# Fitting a minibinder to an arginine-rich surface

A surface that mixes arginines with an exposed tryptophan poses two chemical problems at once. The positively charged guanidinium groups call for carboxylates and other hydrogen-bond acceptors, while the indole ring and the arginines' aliphatic stems offer nonpolar surface to cover. Such a site lies across a helix, a strand and adjoining loops of our target, an unannotated protein from an Actinomycetes bacterium.

Target sequence: MTEMSETEGSGETSGIDPIVLPGDSRLGATARLAISIHGVPAVRLGDTDVRFATRHAQLALYLLVIAGPEGIPADQLIATLWQGAVPKRAANSMRTMLWQIRRSLGQESWRLRRSRGMVLFDLDGVQLDFEPGSELRRDQILTGWAFRIPPAIQPLLIVAA

Starting minibinder: MTEWERLMRLLRRLARKSPTKRRILRIFERAEDLRGLAERVLREFDKNPGAFLDEDIEDEEEDDELAFAIQDFAIAILAQ

Here is the predicted structure of the unmutated complex.
Amino acid sequence: MTEMSETEGSGETSGIDPIVLPGDSRLGATARLAISIHGVPAVRLGDTDVRFATRHAQLALYLLVIAGPEGIPADQLIATLWQGAVPKRAANSMRTMLWQIRRSLGQESWRLRRSRGMVLFDLDGVQLDFEPGSELRRDQILTGWAFRIPPAIQPLLIVAA
Amino acid sequence: MTEWERLMRLLRRLARKSPTKRRILRIFERAEDLRGLAERVLREFDKNPGAFLDEDIEDEEEDDELAFAIQDFAIAILAQ
């Protein structure tokens, strides 16, 4: 049950692999990123569970995935994760968190970007357990995670009356 | 233009306004071995991500994009 999939560590790529650049999703020879949000959520790269530096980093990724390709305004992500913090300190914490998420994603790091006040996560070719942009039941996702809802994703979350 | 040349152009541009980026530029310019540079970059990032940030910079997105490009460069070199 606690077996994290770290066992496939011998031998890196033995051939020449193409370098995956930001925005080049045609290169499908790499291990596939899989993200599930229903029930207990998980991030996997091939057979390996991806480990994150902090729970904030992992939660941020889940929220970005739920938001879909349009992303989340940076100020909303900050407010969600660091309520009540000094604004400049919270902004710098988010910048550090984004680097840490990218470090955890390794060769998939190119998916996480900042642009025009948004934090974006490219979902092209990601194996998901839901359809991006669909409505989701709050009580059926991110089991075991307490989280605040950024305004950007609030329309997507259905709460029982 | 190679990815290295693009990275160096951006780094040089930002180094004019940022002591943090000037330090990084010197490390890149003094490097004799790209794999060694990439390993150093990732070690320094793992020890202190703030070493690559200019916390006082006006355009945080451009500064983050450079930091991301450095990270991507290092990952790509070590994947070879």

Every structure and change in binding described here is a computer prediction, not a measurement.

The binder has 80 residues. Higher residue numbers therefore belong to the target, and lower ones to the binder unless stated otherwise. At the start, binder helices 3 and 4 lie against Trp99 and its neighbors, while helix 5 runs past Arg95, Arg102 and Arg114. Each step modifies the best design so far, called the reference, and is compared with it.

## Step 1: D56E + E60D + A67L

Loop residue Asp56 has no persistent target contact. In helix 5, Glu60 forms a salt bridge with Lys88 and rests on Arg95, and Ala67 touches Trp99.

The variant scores above the starting design and becomes the reference. The binder shifts: Leu67 packs on Arg95, Asp46 gains a hydrogen bond to Trp99, Asp60 only grazes Ala91 and Arg114, and Glu56 stays clear. Leucine may cover the arginine stem better, but this step cannot separate the replacements.

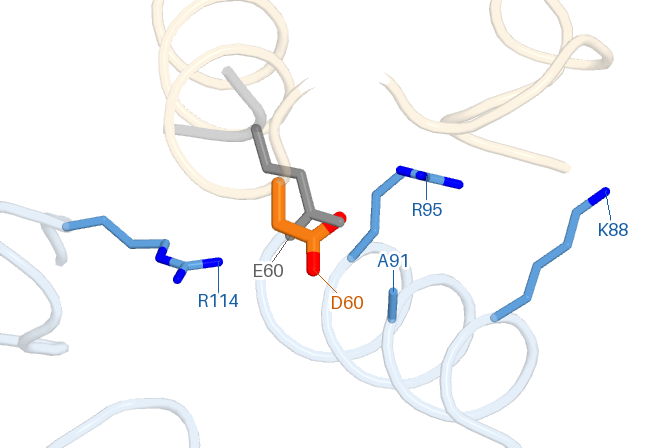
E60D near target Lys88, Ala91, Arg95 and Arg114, with the old side chain gray, the new one orange and target residues blue. The close-ups each come from a single predicted structure, whose polar contacts are dashed; the description keeps to bonds found in a majority of the models.

## Step 2: D46F + D54S + E61M

Asp46, in helix 3, hydrogen-bonds to Trp99 and pairs with Arg103. Loop residue Asp54 has no lasting contact. Glu61, in helix 5, lies against Arg114 and Ser115 and hydrogen-bonds to the backbone from Ser115 to Gly117.

This is a far poorer predicted binder, with no reliable pose. Removing three carboxylates beside a cationic surface is a plausible cause.

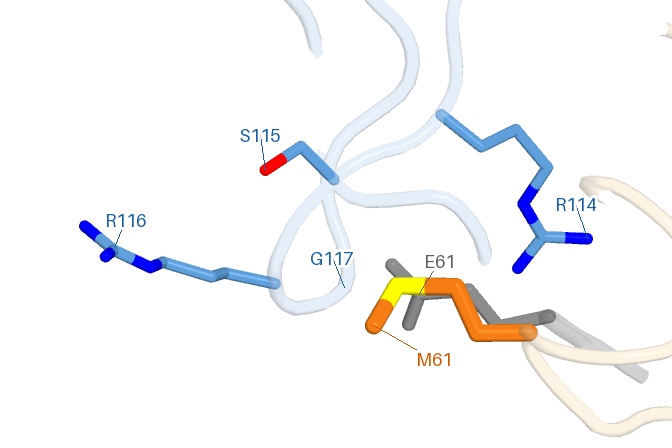
E61M overlaid on the reference pose, beside target residues Arg114 to Gly117.

## Step 3: L42I + F45Y + P49I

All three original residues touch Trp99. Leu42, in helix 3 with Phe45, also reaches Arg103, while Pro49, in helix 4, meets Arg95 and Thr96.

The design scores far below the reference and cannot be placed with confidence. The new side chains remain largely nonpolar, which suggests that shape matters around the indole.

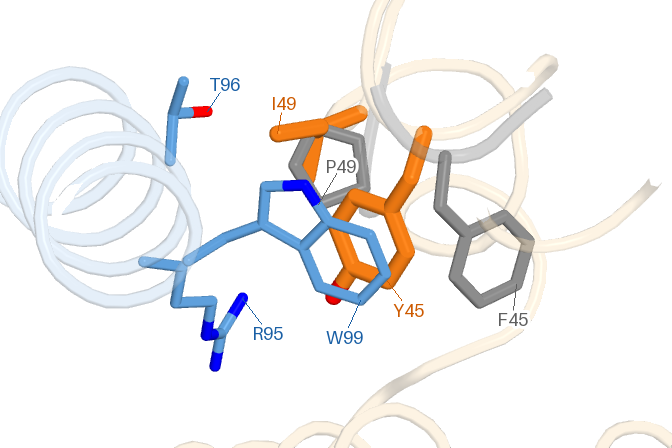
P49I and F45Y with target Arg95, Thr96 and Trp99.

## Step 4: Q71I

Gln71, in helix 5, packs against Trp99, Arg102 and Arg103, hydrogen-bonding to Arg102 and the Trp99 backbone.

Isoleucine makes a much poorer predicted binder, without a dependable pose. Its branched hydrocarbon side chain cannot hydrogen-bond, so this position probably needs a polar group.

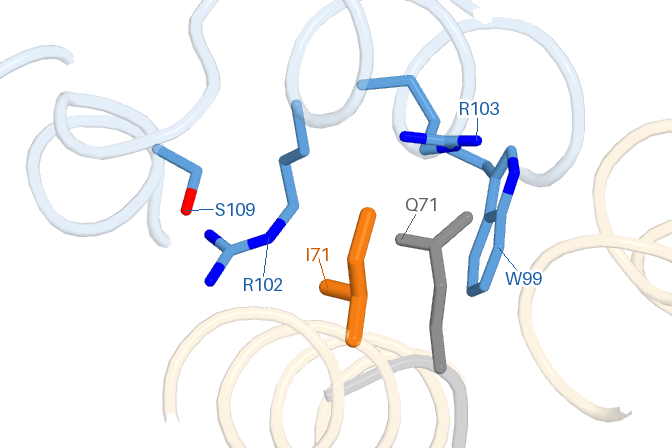
Q71I among target Trp99, Arg102, Arg103 and Ser109.

## Step 5: P49N + G50Y + I57Y

Pro49 rests on Arg95, Thr96 and Trp99. Its neighbor Gly50 brushes Arg95, against which loop residue Ile57 packs.

The result falls far below the reference. In a shifted pose, both tyrosines pack on Arg95, with Tyr50 hydrogen-bonding to the target backbone and Tyr57 reaching Asn92. However, Asn49 loses touch and Leu42 leaves Arg103. The added contacts apparently do not repay the disruption.

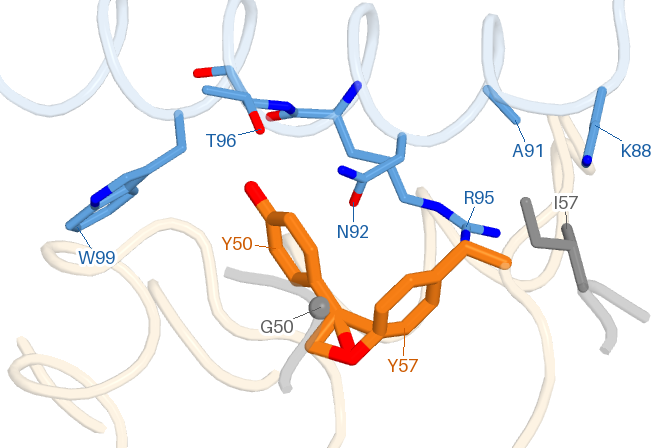
I57Y and G50Y near target Asn92, Arg95 and Thr96.

## Step 6: D46F + P49Q + I75V

Asp46 links Trp99 and Arg103, Pro49 helps cover Trp99, and Ile75, in helix 5, skims Gly106 and Ser109.

Again the variant scores far lower, and no convincing pose emerges. Losing the salt bridge or the proline's packing seems likelier to matter than trimming peripheral Ile75.

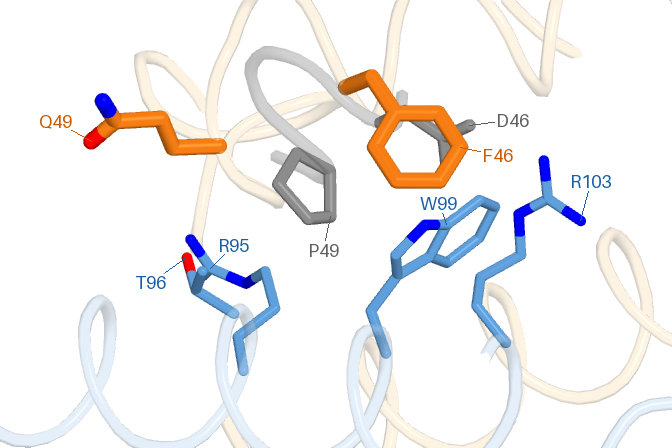
D46F and P49Q overlaid on the reference pose, with target Arg95, Thr96, Trp99 and Arg103.

## Step 7: L42V

Leu42 spans Trp99 and Arg103.

Valine gives a poorer predicted binder. It still touches Trp99 but no longer reaches Arg103, and Gln71 also loses that arginine. Leucine's extra length probably lets it cover both target residues.

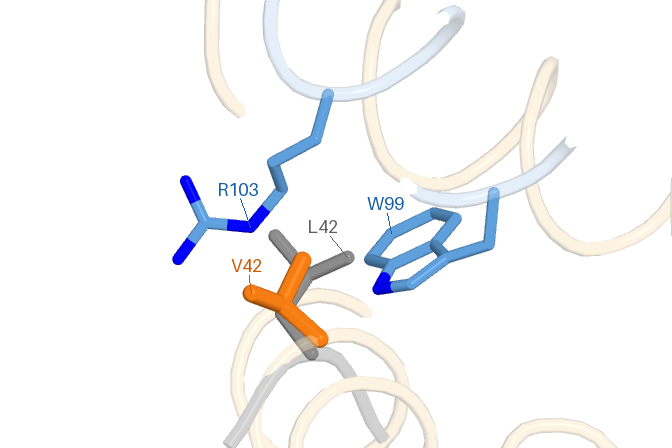
L42V beside target Trp99 and Arg103.

## Step 8: R30E + F45L

Arg30, in helix 2, makes no steady contact with the target. Phe45 lies against Trp99.

The pair scores above the reference and is carried forward. Leu45 keeps the Trp99 contact, Leu53 now packs on Arg95, and Asp60 and Asp64 form salt bridges with that arginine. Glu30 remains outside the interface. Leucine may fit the indole better, or the charge reversal may favor approach to a positive surface; neither is tested alone.

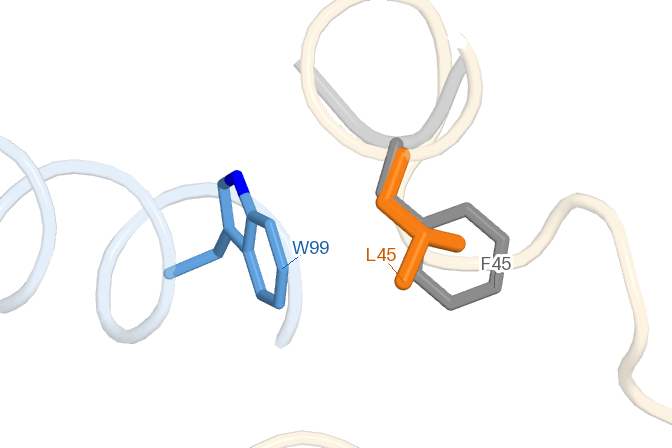
F45L against target Trp99.

## Step 9: Q71N

Gln71 now packs on Trp99, Arg102 and Arg103 and hydrogen-bonds to Arg102.

The shorter amide yields a better predicted binder, which becomes the reference. Asn71 touches Trp99 and hydrogen-bonds to Ser109. Elsewhere, the Asp54 backbone bonds to Arg95 and Ile57 packs on Ala91 and Arg95, although Asp60 and Asp64 give up their Arg95 salt bridges. Unlike isoleucine, asparagine keeps a polar group here, and its shorter reach may let the binder seat better.

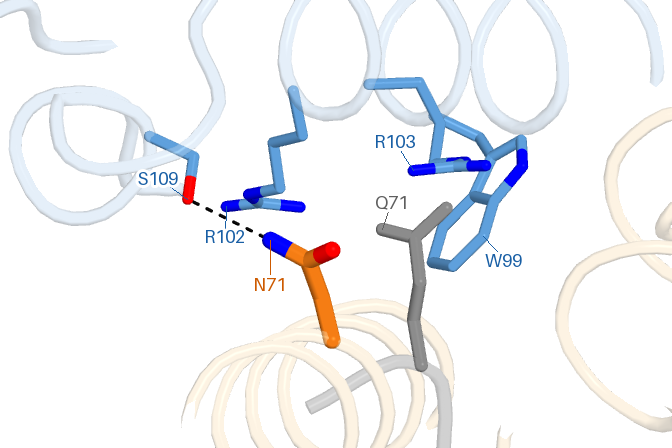
Q71N with target Trp99, Arg102, Arg103 and Ser109.

## Step 10: D46E + F68T

Asp46 still engages Trp99 and Arg103. Phe68, in helix 5, packs against Arg102, Trp110 and Arg113.

This combination scores far below the reference. The pose moves, Thr68 hydrogen-bonds to Trp99, Glu46 finds no stable partner, and Leu42 and Pro49 leave the indole. Preserving charge at position 46 is not enough here, though losing the phenyl ring could equally be responsible.

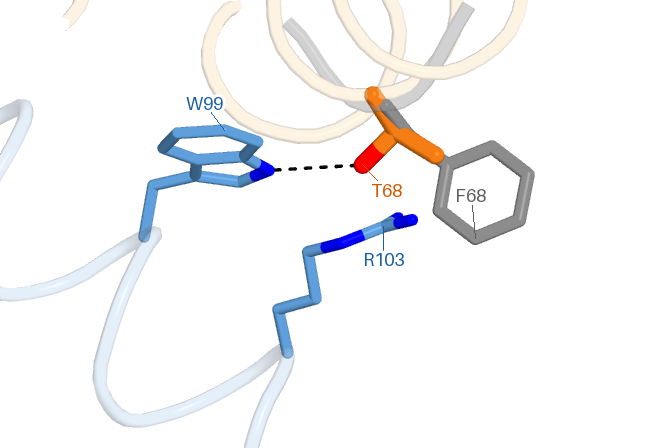
F68T near target Trp99 and Arg103, with the earlier binder overlaid on the new pose.

## Step 11: P49E + F68W

Pro49 sits on Thr96 and Trp99, and Phe68 on Arg102, Trp110 and Arg113.

A far poorer predicted binder results, in a different pose. Trp68 packs broadly, from Leu98, Trp99 and Arg102 across to the strand at Leu112 to Arg114, while Glu49 makes only glancing contact. The larger ring may displace the binder, or the proline may be missed.

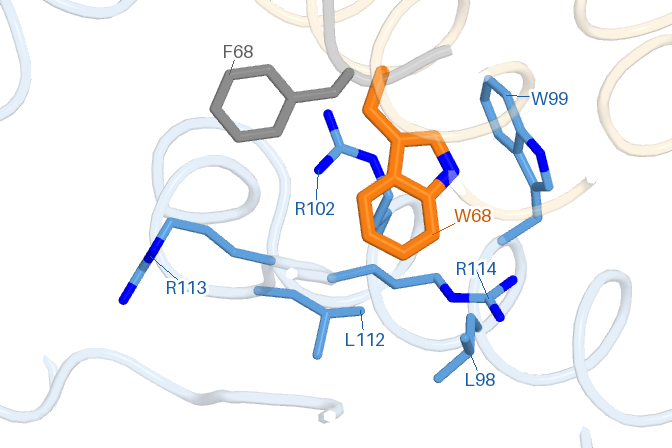
F68W with target Leu98, Trp99, Arg102 and Leu112 to Arg114, the earlier binder overlaid on the new pose.

## Step 12: L67A

Leu67 covers Arg95 and Trp99, and this replacement restores the original alanine.

The reversion scores far lower. Ala67 scarcely reaches Trp99, the binder shifts, and Leu42 and Asp46 lose their hold on the indole. Leucine's bulk appears to steady the whole patch, supporting a role for it in step 1.

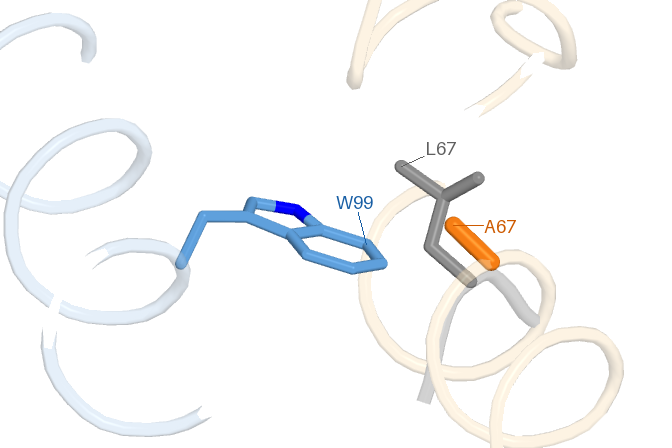
L67A beside target Trp99, with the earlier binder overlaid on the new pose.

## Step 13: D54M + E61D

Asp54 contacts Arg95 through a backbone hydrogen bond. Glu61 rests on Ser115 and hydrogen-bonds to the backbone of Arg116 and Gly117.

The variant lands far below the reference. Met54 hardly meets Arg95. Asp61 keeps the bonds to the target loop and pairs with Arg114, but Asp60 loses Arg114 and Asp64 loses its salt bridge to Arg102. The shorter acid may rearrange this network, although removing Asp54's charge could also contribute.

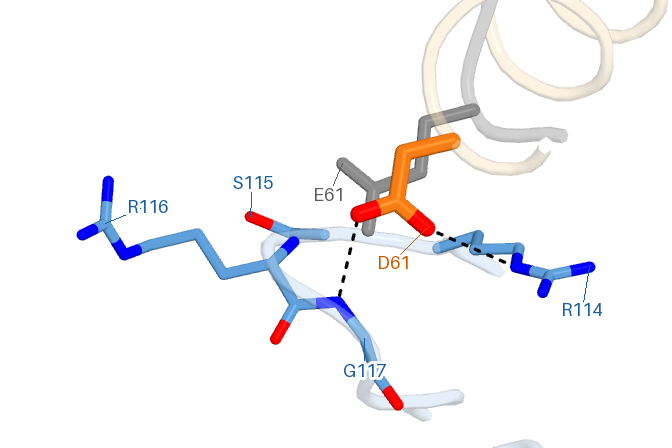
E61D alongside target residues Arg114 to Gly117.

## Step 14: D54W + E61S + L67Q

Asp54 bonds to Arg95, Glu61 holds the Arg116–Gly117 loop, and Leu67 packs on Arg95 and Trp99.

Together the replacements score far lower and leave the pose uncertain. They remove two negative charges and make a nonpolar contact polar, and any of these changes might be costly.

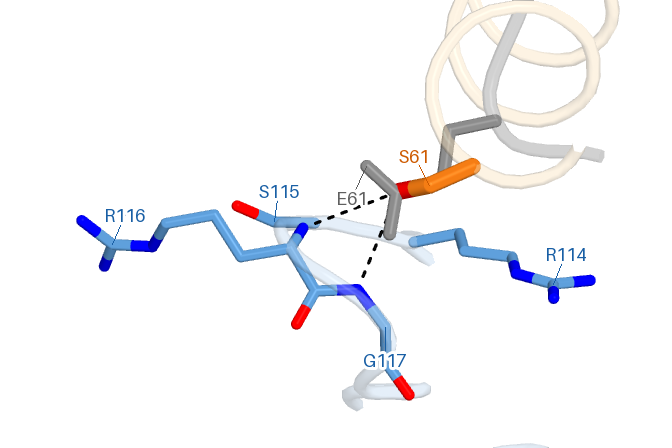
E61S near target residues Arg114 to Gly117.

## Step 15: E61Q

This replacement exchanges the carboxylate of Glu61, which holds the backbone of Arg116 and Gly117, for a similarly sized amide.

Glutamine makes a far poorer predicted binder. It packs on Arg114 and keeps the Gly117 bond but loses the one to Arg116, while Asp54 and Ile57 release Arg95. A charged acceptor probably suits the loop's backbone NH groups better, and step 13 hints that length may also matter.

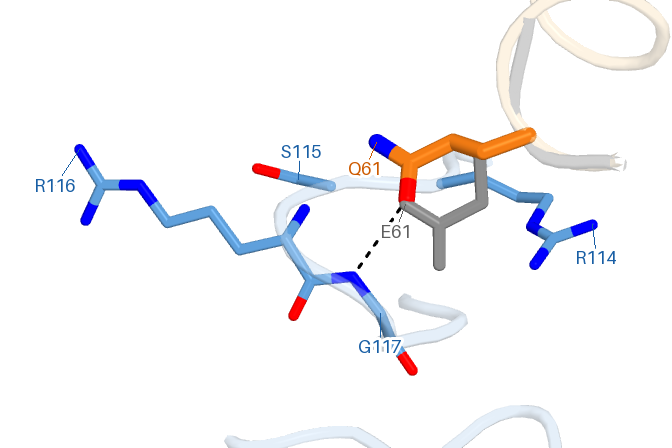
E61Q with target residues Arg114 to Gly117, the earlier binder overlaid on the new pose.

## Step 16: D46W + D54W

Asp46 interacts with Trp99 and Arg103, and the Asp54 backbone with Arg95.

The double tryptophan variant scores far below the reference, with no trustworthy pose. Indoles can stack against arginines, but here they seem poor substitutes for small acids.

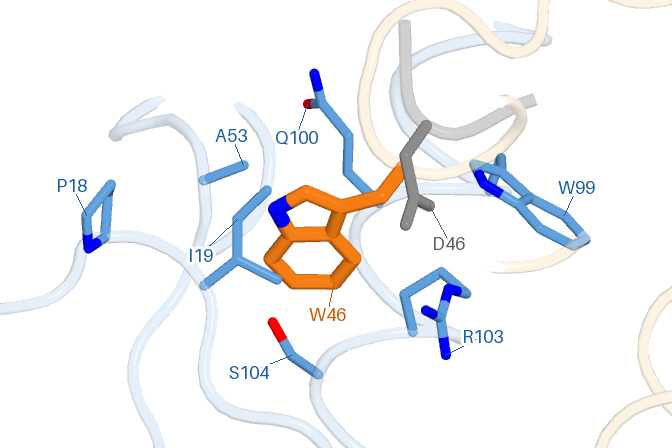
D46W overlaid on the reference pose, near target Trp99, Gln100, Arg103 and Ser104.

## Step 17: D64E

Asp64, in helix 5, forms a salt bridge with Arg102 and packs on Arg114.

One extra methylene produces a much poorer predicted binder. Glu64 retains the salt bridge but leaves Arg114, and the pose shifts, parting Leu42 and Asp46 from Trp99. The longer side chain may keep its partner at the expense of the binder's position.

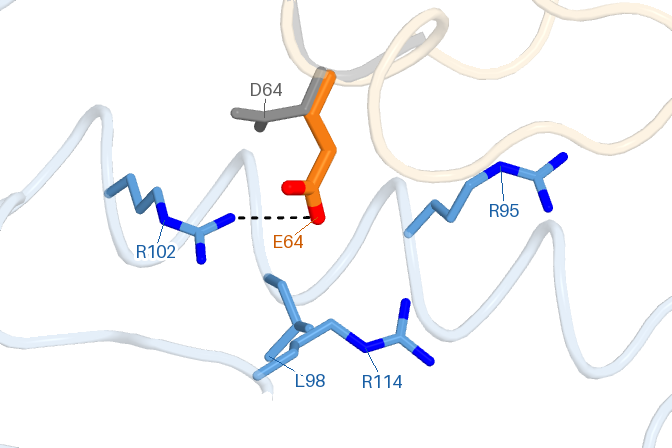
D64E among target Arg95, Leu98, Arg102 and Arg114, with the earlier binder overlaid on the new pose.

## Step 18: L45G

Leu45 packs against Trp99.

With glycine, the design scores far below the reference. A backbone hydrogen bond to Trp99 replaces the packing, and Asp54, Ile57 and Asp60 each lose a contact. Glycine probably leaves the indole less covered and may also loosen helix 3.

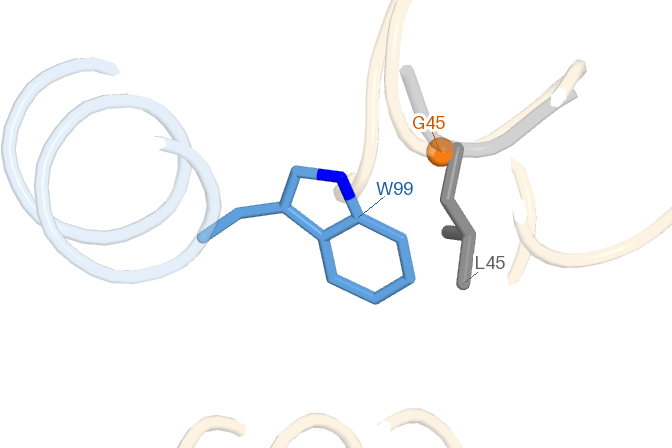
L45G next to target Trp99.

## The resulting design

The best design is the reference from step 9, carrying R30E + F45L + D56E + E60D + A67L + Q71N. It scores far above the starting design, and its interface is predicted with confidence.

Final sequence: MTEWERLMRLLRRLARKSPTKRRILRIFEEAEDLRGLAERVLRELDKNPGAFLDEEIEDDEEDDELLFAINDFAIAILAQ

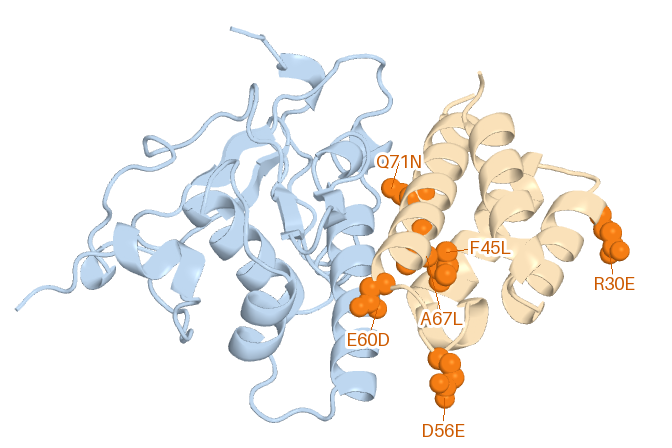
The final complex, with the target pale blue, the binder pale orange and side chains that differ from the start as orange spheres.

## What this target wants from a binder

The predictions favor a fitted nonpolar cover for Trp99, built from Leu42, Leu45, Pro49 and Leu67. Single replacements show that shrinking any of these leucines is costly. Beside them, position 71 favors a short polar amide that can hydrogen-bond to Ser109.

Around this center, the favored design matches acids to specific partners: Asp46 with Arg103, Asp60 with Arg114, Asp63 with Arg95, Asp64 with Arg102, and Glu61 with the Arg116–Gly117 backbone. Ile57 and Phe68 add packing against arginines. The evidence is most direct for charge at position 61 and short reach at 64, since Asp46, Pro49, Asp54, Ile57 and Phe68 change only alongside other residues.

The predictions argue against neutralizing Glu61, lengthening Asp64 or placing a branched hydrocarbon at 71. With less certainty, they also disfavor bulky aromatics in place of small interface residues. New contacts tend not to help when they pull the binder away from Trp99.